Redesigning a minibinder against a Nitrospira DUF3574 protein

The target was a DUF3574 domain-containing protein from Nitrospira sp., and the binder was a 77-residue miniprotein. Every structure below, like every rise, fall or tie in binding, is a computational estimate rather than a measurement.

Target sequence: MLGPYPSMRHARLAFTLLMLLICIGCTSTPPTCLPGTHPIVLDSLYFGTTTPDGVVTEQEWQAFLTDTVGAEFPEGLTSWTGHGRWRNSGGSVAAETSYLLQLAHDGEEARERGLQRLIQTYKTRFHQKAVMRIRSQACRSF

Starting binder: MERLDDLDDRRFLFLDRDGNVVAYAEYDKDEGELSMYDKENGEEILIYVDDDDDVFDFLEQLAFYLGDDVEVYFDFS

Predicted starting complex, target first:
Amino acid sequence: MLGPYPSMRHARLAFTLLMLLICIGCTSTPPTCLPGTHPIVLDSLYFGTTTPDGVVTEQEWQAFLTDTVGAEFPEGLTSWTGHGRWRNSGGSVAAETSYLLQLAHDGEEARERGLQRLIQTYKTRFHQKAVMRIRSQACRSF
Amino acid sequence: MERLDDLDDRRFLFLDRDGNVVAYAEYDKDEGELSMYDKENGEEILIYVDDDDDVFDFLEQLAFYLGDDVEVYFDFS
Repeated sequence: MLGPYPSMRHARLAFTLLMLLICIGCTSTPPTCLPGTHPIVLDSLYFGTTTPDGVVTEQEWQAFLTDTVGAEFPEGLTSWTGHGRWRNSGGSVAAETSYLLQLAHDGEEARERGLQRLIQTYKTRFHQKAVMRIRSQACRSF
Repeated sequence: MERLDDLDDRRFLFLDRDGNVVAYAEYDKDEGELSMYDKENGEEILIYVDDDDDVFDFLEQLAFYLGDDVEVYFDFS
């Protein structure tokens, strides 16, 4: 008696096809670095500025860059100001000034810990519920 | 989305309206870290969350970032 339980075979086949589709979807891997270049991690951090008592001022942001980010990433950083918009659960649109910080680094554990420390410092100092980080890989020729 | 009691080390799938997985996420409760891998761009988005109760709100925001028709599901594997 063959195939009296086709749902079991189809379930395993469907699961296998799903796993294969996931692997196929992973074909968009980061580019391999050309010879003479080196992989780096590029982190882009998005810091909200609304606080229970007001906003994170430019002076407070500059102090954070100097006393916290500079201590963890002394070789350099890039920062700029952005304007975010988001929709609240009630459907209204909120707007907020955001500070952006971009860091290039070797991706080693000490750098990862330094990133987590500066993020936690920001959240604590400025009463922020969250910080968003976008991590990507890139190649550096120098 | 109702409760977050069992979120530690849970995985989430982001599906478009055609049922394709476009991203997946994990929540690490001990680190307060919600991480999402965006398959289209090959980027990792991390949100360092102060309150576990906010995780589903951030998952919904990640779904909107990915697209208007994207929905988030628990990965029951």

The starting design laid its fourth strand alongside a target strand. Binder residues E44, L46 and Y48 made backbone hydrogen bonds to the target's R135, R133 and V131, respectively. Between them, the binder's I45 and I47 rested against target M132, while F58 reached from the binder's helix to target A130. Replacements are always in the binder, and each variant was built on the current lead, the best design up to then.

1. The first variant combined V49D and D52P. V49, on the fourth strand, grazed target K123, K129 and A130, while D52, in the helix, had no lasting target contact. The pair was a predicted loss for binding and was dropped. The variant could not be placed reliably on the target, so neither replacement can be singled out.

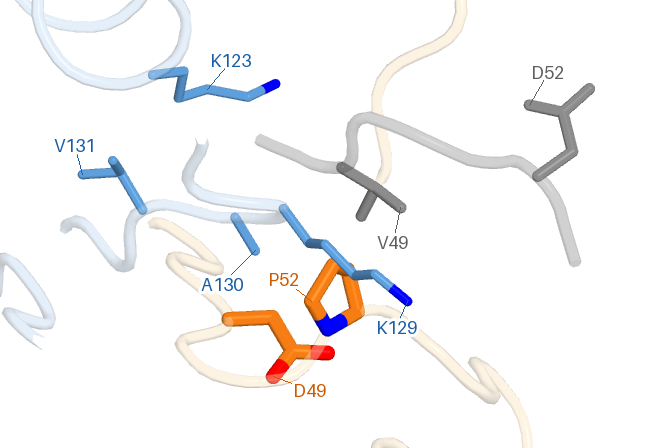
V49D and D52P overlaid on the earlier pose, with old side chains gray, new ones orange, and target K123, K129, A130 and V131 blue. The close-ups each come from a single predicted structure, whose polar contacts are dashed; the discussion ignores those that don't recur across predictions.

2. Next came E43R, E44A and D54I. E43 lay against target I134, E44 formed a salt bridge with target R135, and the helix residue D54 brushed target K129. The model said the trio weakened the interface, and it was discarded. No dependable binding position emerged. Removing three acids facing a lysine- and arginine-bearing surface may have spoiled the charge match.

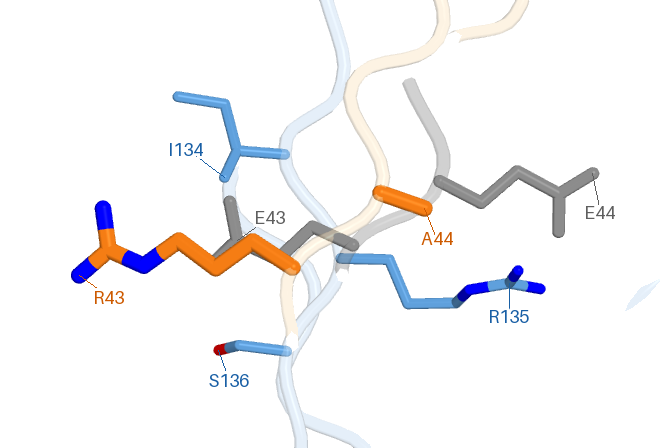
E43R and E44A beside target I134, R135 and S136.

3. L46F arrived with F56R and E60Y. L46 leaned on target R133, whereas the two helix positions made no regular target contact. This yielded a binder predicted to grip more firmly, and it became the current lead. F46 kept the backbone bond and covered both R133 and R135, plausibly because a flat ring suits arginine side chains. The binder also shifted, bringing its Y48 onto target Q116 and relieving a like-charge approach between binder E33 and target E112. Credit cannot be divided among the three replacements.

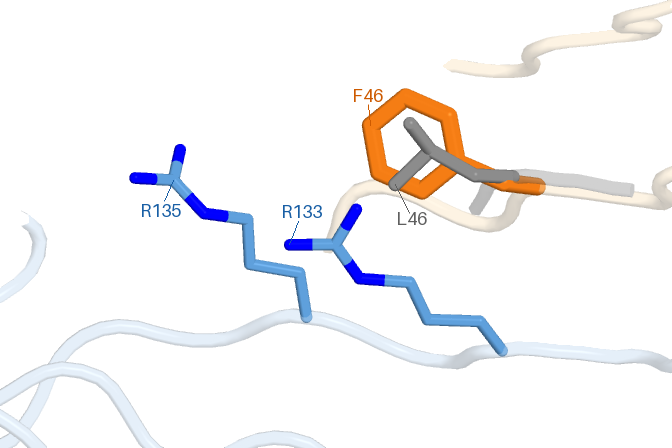
L46F with target R133 and R135.

4. E44D and Y48E both changed the pairing strand. E44 held the bridge to target R135, and Y48 nestled against target Q116, I119 and R133, hydrogen-bonding to Q116 and R133. The combination was a large predicted loss for binding and was rejected. Its placement was uncertain. Aspartate has less reach than glutamate, and glutamate lacks tyrosine's broad ring, so either could have hurt.

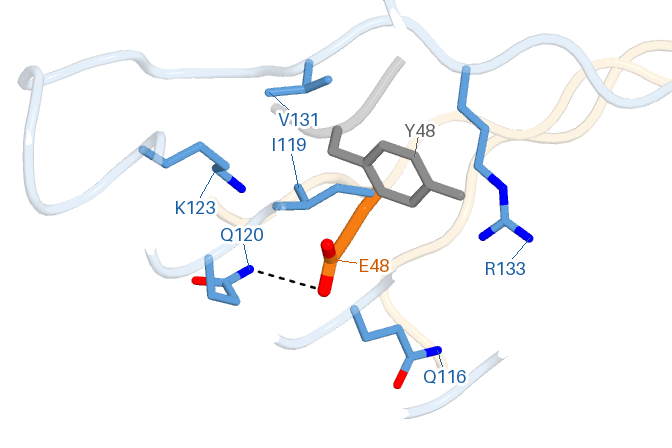
Y48E among target Q116, I119, K123, V131 and R133.

5. F64Y, in the helix, was paired with F76H, near the C-terminus. Neither phenylalanine touched the target consistently. According to the model, the pair strengthened the interface, and both were kept. The binder moved, but neither new residue found a lasting partner, leaving the gain unexplained by contacts.

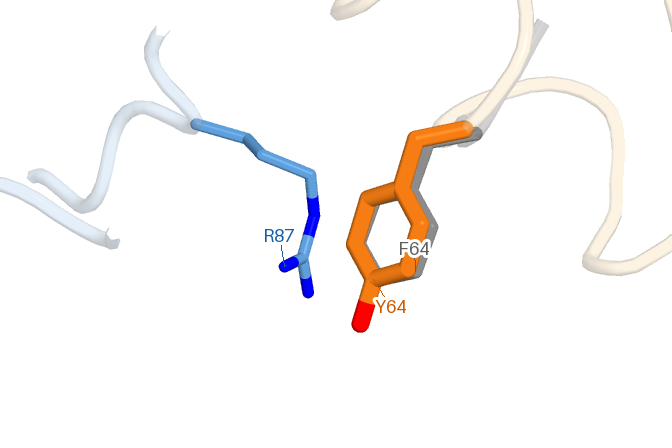
F64Y and target R87.

6. V49Q was tried alone, where valine skimmed target K123 and K129. The resulting binder was expected to grip far less firmly than the current lead, which stayed. The model settled on no reliable arrangement. Perhaps the long glutamine fitted poorly at this end of the strand, though contacts cannot confirm that.

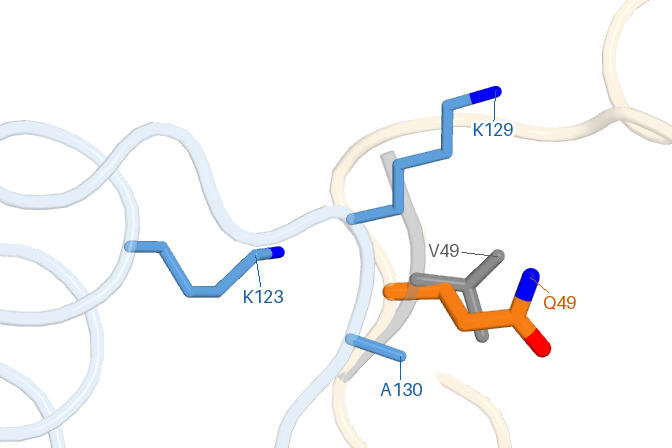
V49Q overlaid on the earlier pose, near target K123, K129 and A130.

7. This variant carried L7S, I45V and D52P. I45 sat against target M132 and I134, while loop residue L7 and helix residue D52 had no stable target partners. The set was a computed gain for binding and took the lead. V45 retained both hydrophobic contacts despite its smaller size. As the binder repositioned, its Y65 met target I134 and its D50 let go of target K129. The added packing may have helped, and D52P, also present in variant 1, was evidently tolerable here.

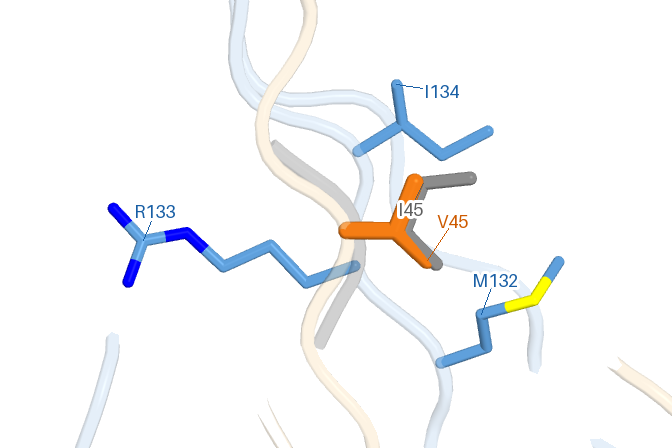
I45V against target M132, R133 and I134.

8. A23G removed a methyl group from the second strand, at a position without sustained target contact. The model said it left the interface about as strong as before, and it was not adopted. Glycine engaged nothing on the target either, consistent with the tie.

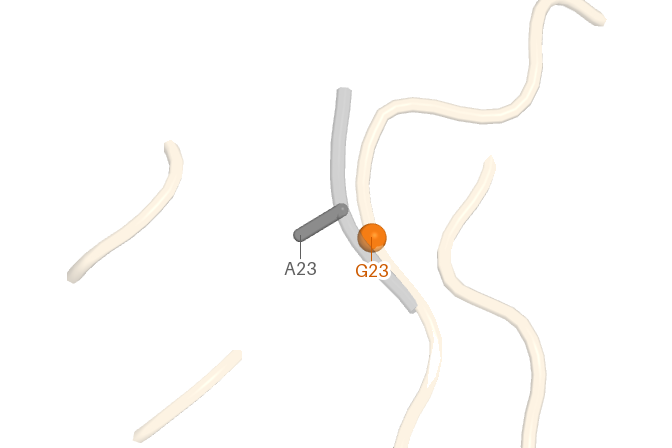
A23G, with no target residue near enough to draw.

9. Y24R changed the neighboring position, where tyrosine likewise stood clear of the target. It gave a binder predicted to hold on more firmly and was carried forward. R24 made no lasting target contact, and binder V45 actually lost its touch on target M132. The gain belongs to this replacement, but the contacts do not explain it.

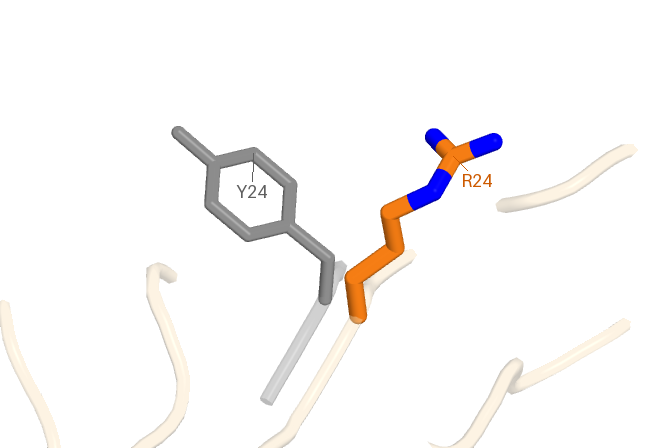
Y24R, with no target residue in drawing range.

10. E43D, Y48F and F58W were each chemically conservative. E43 rested on target I134, Y48 hydrogen-bonded to target Q116 and R133, and F58 contacted target A130. Together they were a large modelled loss for binding and were set aside. No trustworthy complex was obtained. Losing the tyrosine hydroxyl is one possible cause, but the shorter acid or bulkier tryptophan could also be responsible.

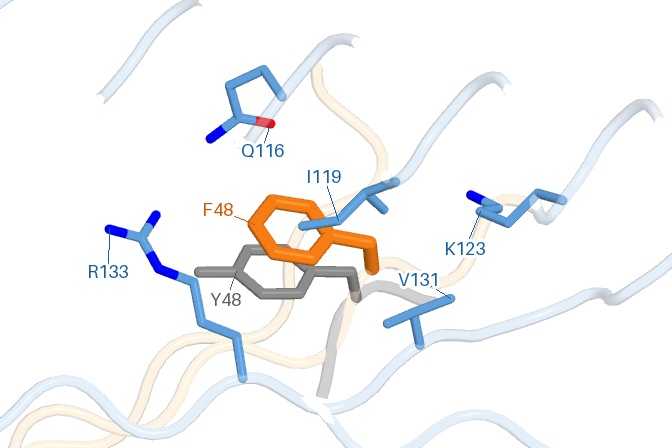
Y48F among target Q116, I119, K123, V131 and R133.

11. V49D returned, now with L13I in the first strand and E40R in a loop. V49 lightly touched target K123, K129 and A130, and the other two had no persistent target contact. The model said these replacements strengthened the interface, making this the current lead. D49 settled onto A130, binder D51 gained a salt bridge to K129, and binder V45 recovered target M132. The shift cost contacts from binder D57 and Q61 to target S89 and W86. A short acid may suit these lysine-rich surroundings, but given variant 1, any benefit seems to depend on the accompanying sequence.

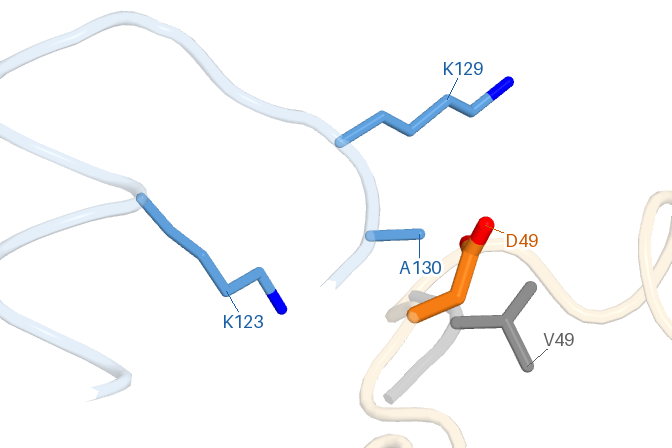
V49D near target K123, K129 and A130, with the old binder overlaid on the new pose.

12. L4V and K39L altered loops, and F74V altered the fifth strand. None of the original residues reliably met the target. This binder was predicted to grip about as firmly as the current lead, which was retained. Although the pose moved, the new residues also stayed out of the interface.

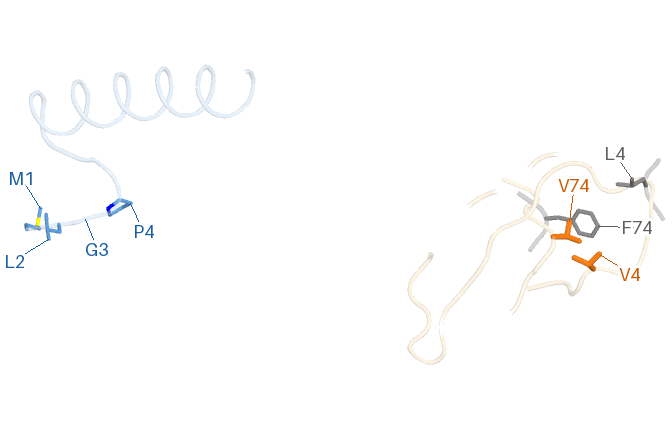
F74V and L4V with target M1, L2, G3 and P4.

13. D54Y replaced a helix aspartate that by now formed a salt bridge with target K129. It was a large predicted loss for binding and was not kept. Y54 only grazed the lysine. The binder shifted, also losing the bridge from its D51 to K129 and the contact from its I47 to target M132. This single replacement suggests that the charge at 54 helped anchor that end of the interface.

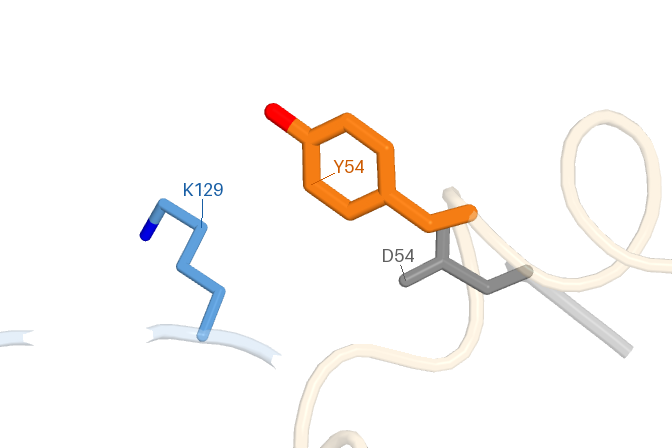
D54Y beside target K129.

14. E44V came with E2D and E71R. E44 bridged to target R135, while E2, near the N-terminus, and E71, on the fifth strand, had no regular target contacts. The model said the set greatly weakened the interface, so the lead was unchanged. The binding position was unresolved. Valine cannot form a salt bridge, making E44V the likeliest, though unisolated, cause.

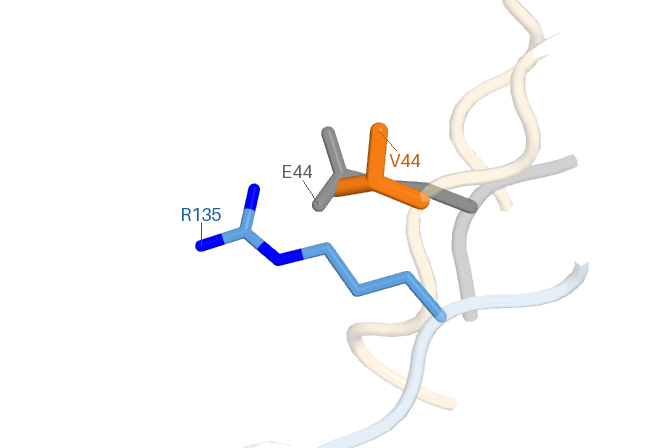
E44V overlaid on the earlier pose, next to target R135.

15. E44R was combined with D50W and H76N. E44 paired with target R135, loop residue D50 brushed target K123, and H76 lacked a target partner. The result was expected to grip much less firmly and was abandoned. It too lacked a reliable placement. Arginine facing arginine probably turned attraction into repulsion, although tryptophan's bulk may have contributed.

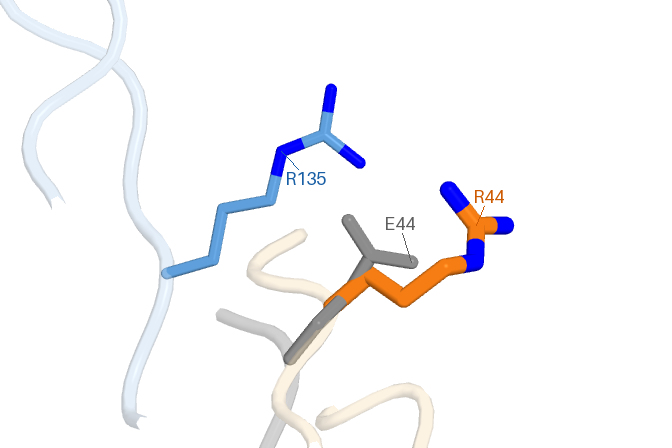
E44R overlaid on the earlier pose, facing target R135.

16. L15W, D18Q and Y60I changed the first strand, a loop and the helix, all at positions without lasting target contact. They were a computed loss for binding and were dropped. The binder shifted and its D49 gained contact with target K129, but the new residues found no partners. The contacts do not account for the decline.

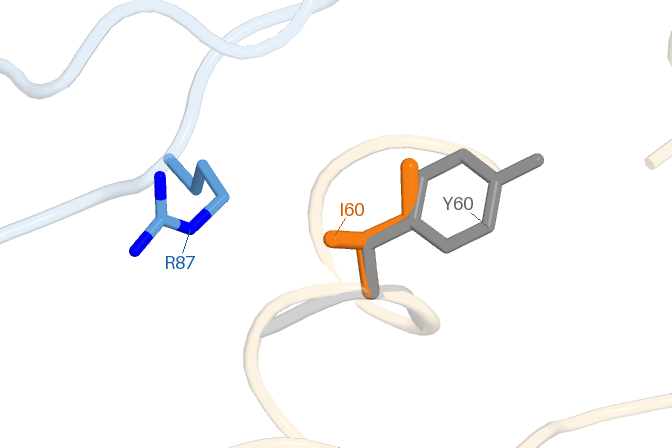
Y60I near target R87, with the old binder overlaid on the new pose.

The best design overall was variant 11, which accumulated the replacements from variants 3, 5, 7, 9 and 11. Its predicted binding was far better than the start's, and its interface was modelled with confidence.

Final binder: MERLDDSDDRRFIFLDRDGNVVARAEYDKDEGELSMYDKRNGEEVFIYDDDPDDVRDFLYQLAYYLGDDVEVYFDHS

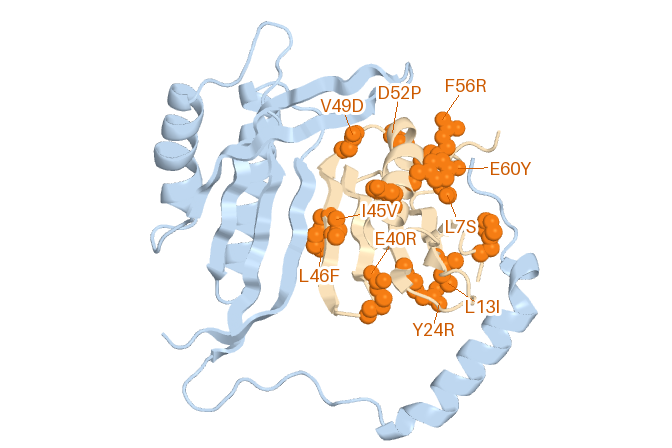
The final complex, with the target pale blue, the binder pale orange, and side chains that differ from the start as orange spheres.

For this target, the predictions favored a strand paired with target V131 to R135 through binder positions 44, 46 and 48. They favored glutamate at 44 for target R135, and tyrosine at 48 to pack on target I119 and hydrogen-bond to Q116 and R133. Every variant altering either fared worse, although always with other replacements present. The best design also had an aromatic ring at 46 over the two arginines, aliphatic residues at 45 and 47 against target M132, E43 against target I134, and F58 against target A130.

Around target K129, the predictions favored short acids: aspartate at 54 most clearly, another at 51, and one at 49 in the right sequence context. They argued against glutamine at 49, tyrosine at 54, and shortening, neutralizing or reversing the acid at 44. Positions away from the interface also moved the predictions, as Y24R showed, in ways that contacts alone did not reveal.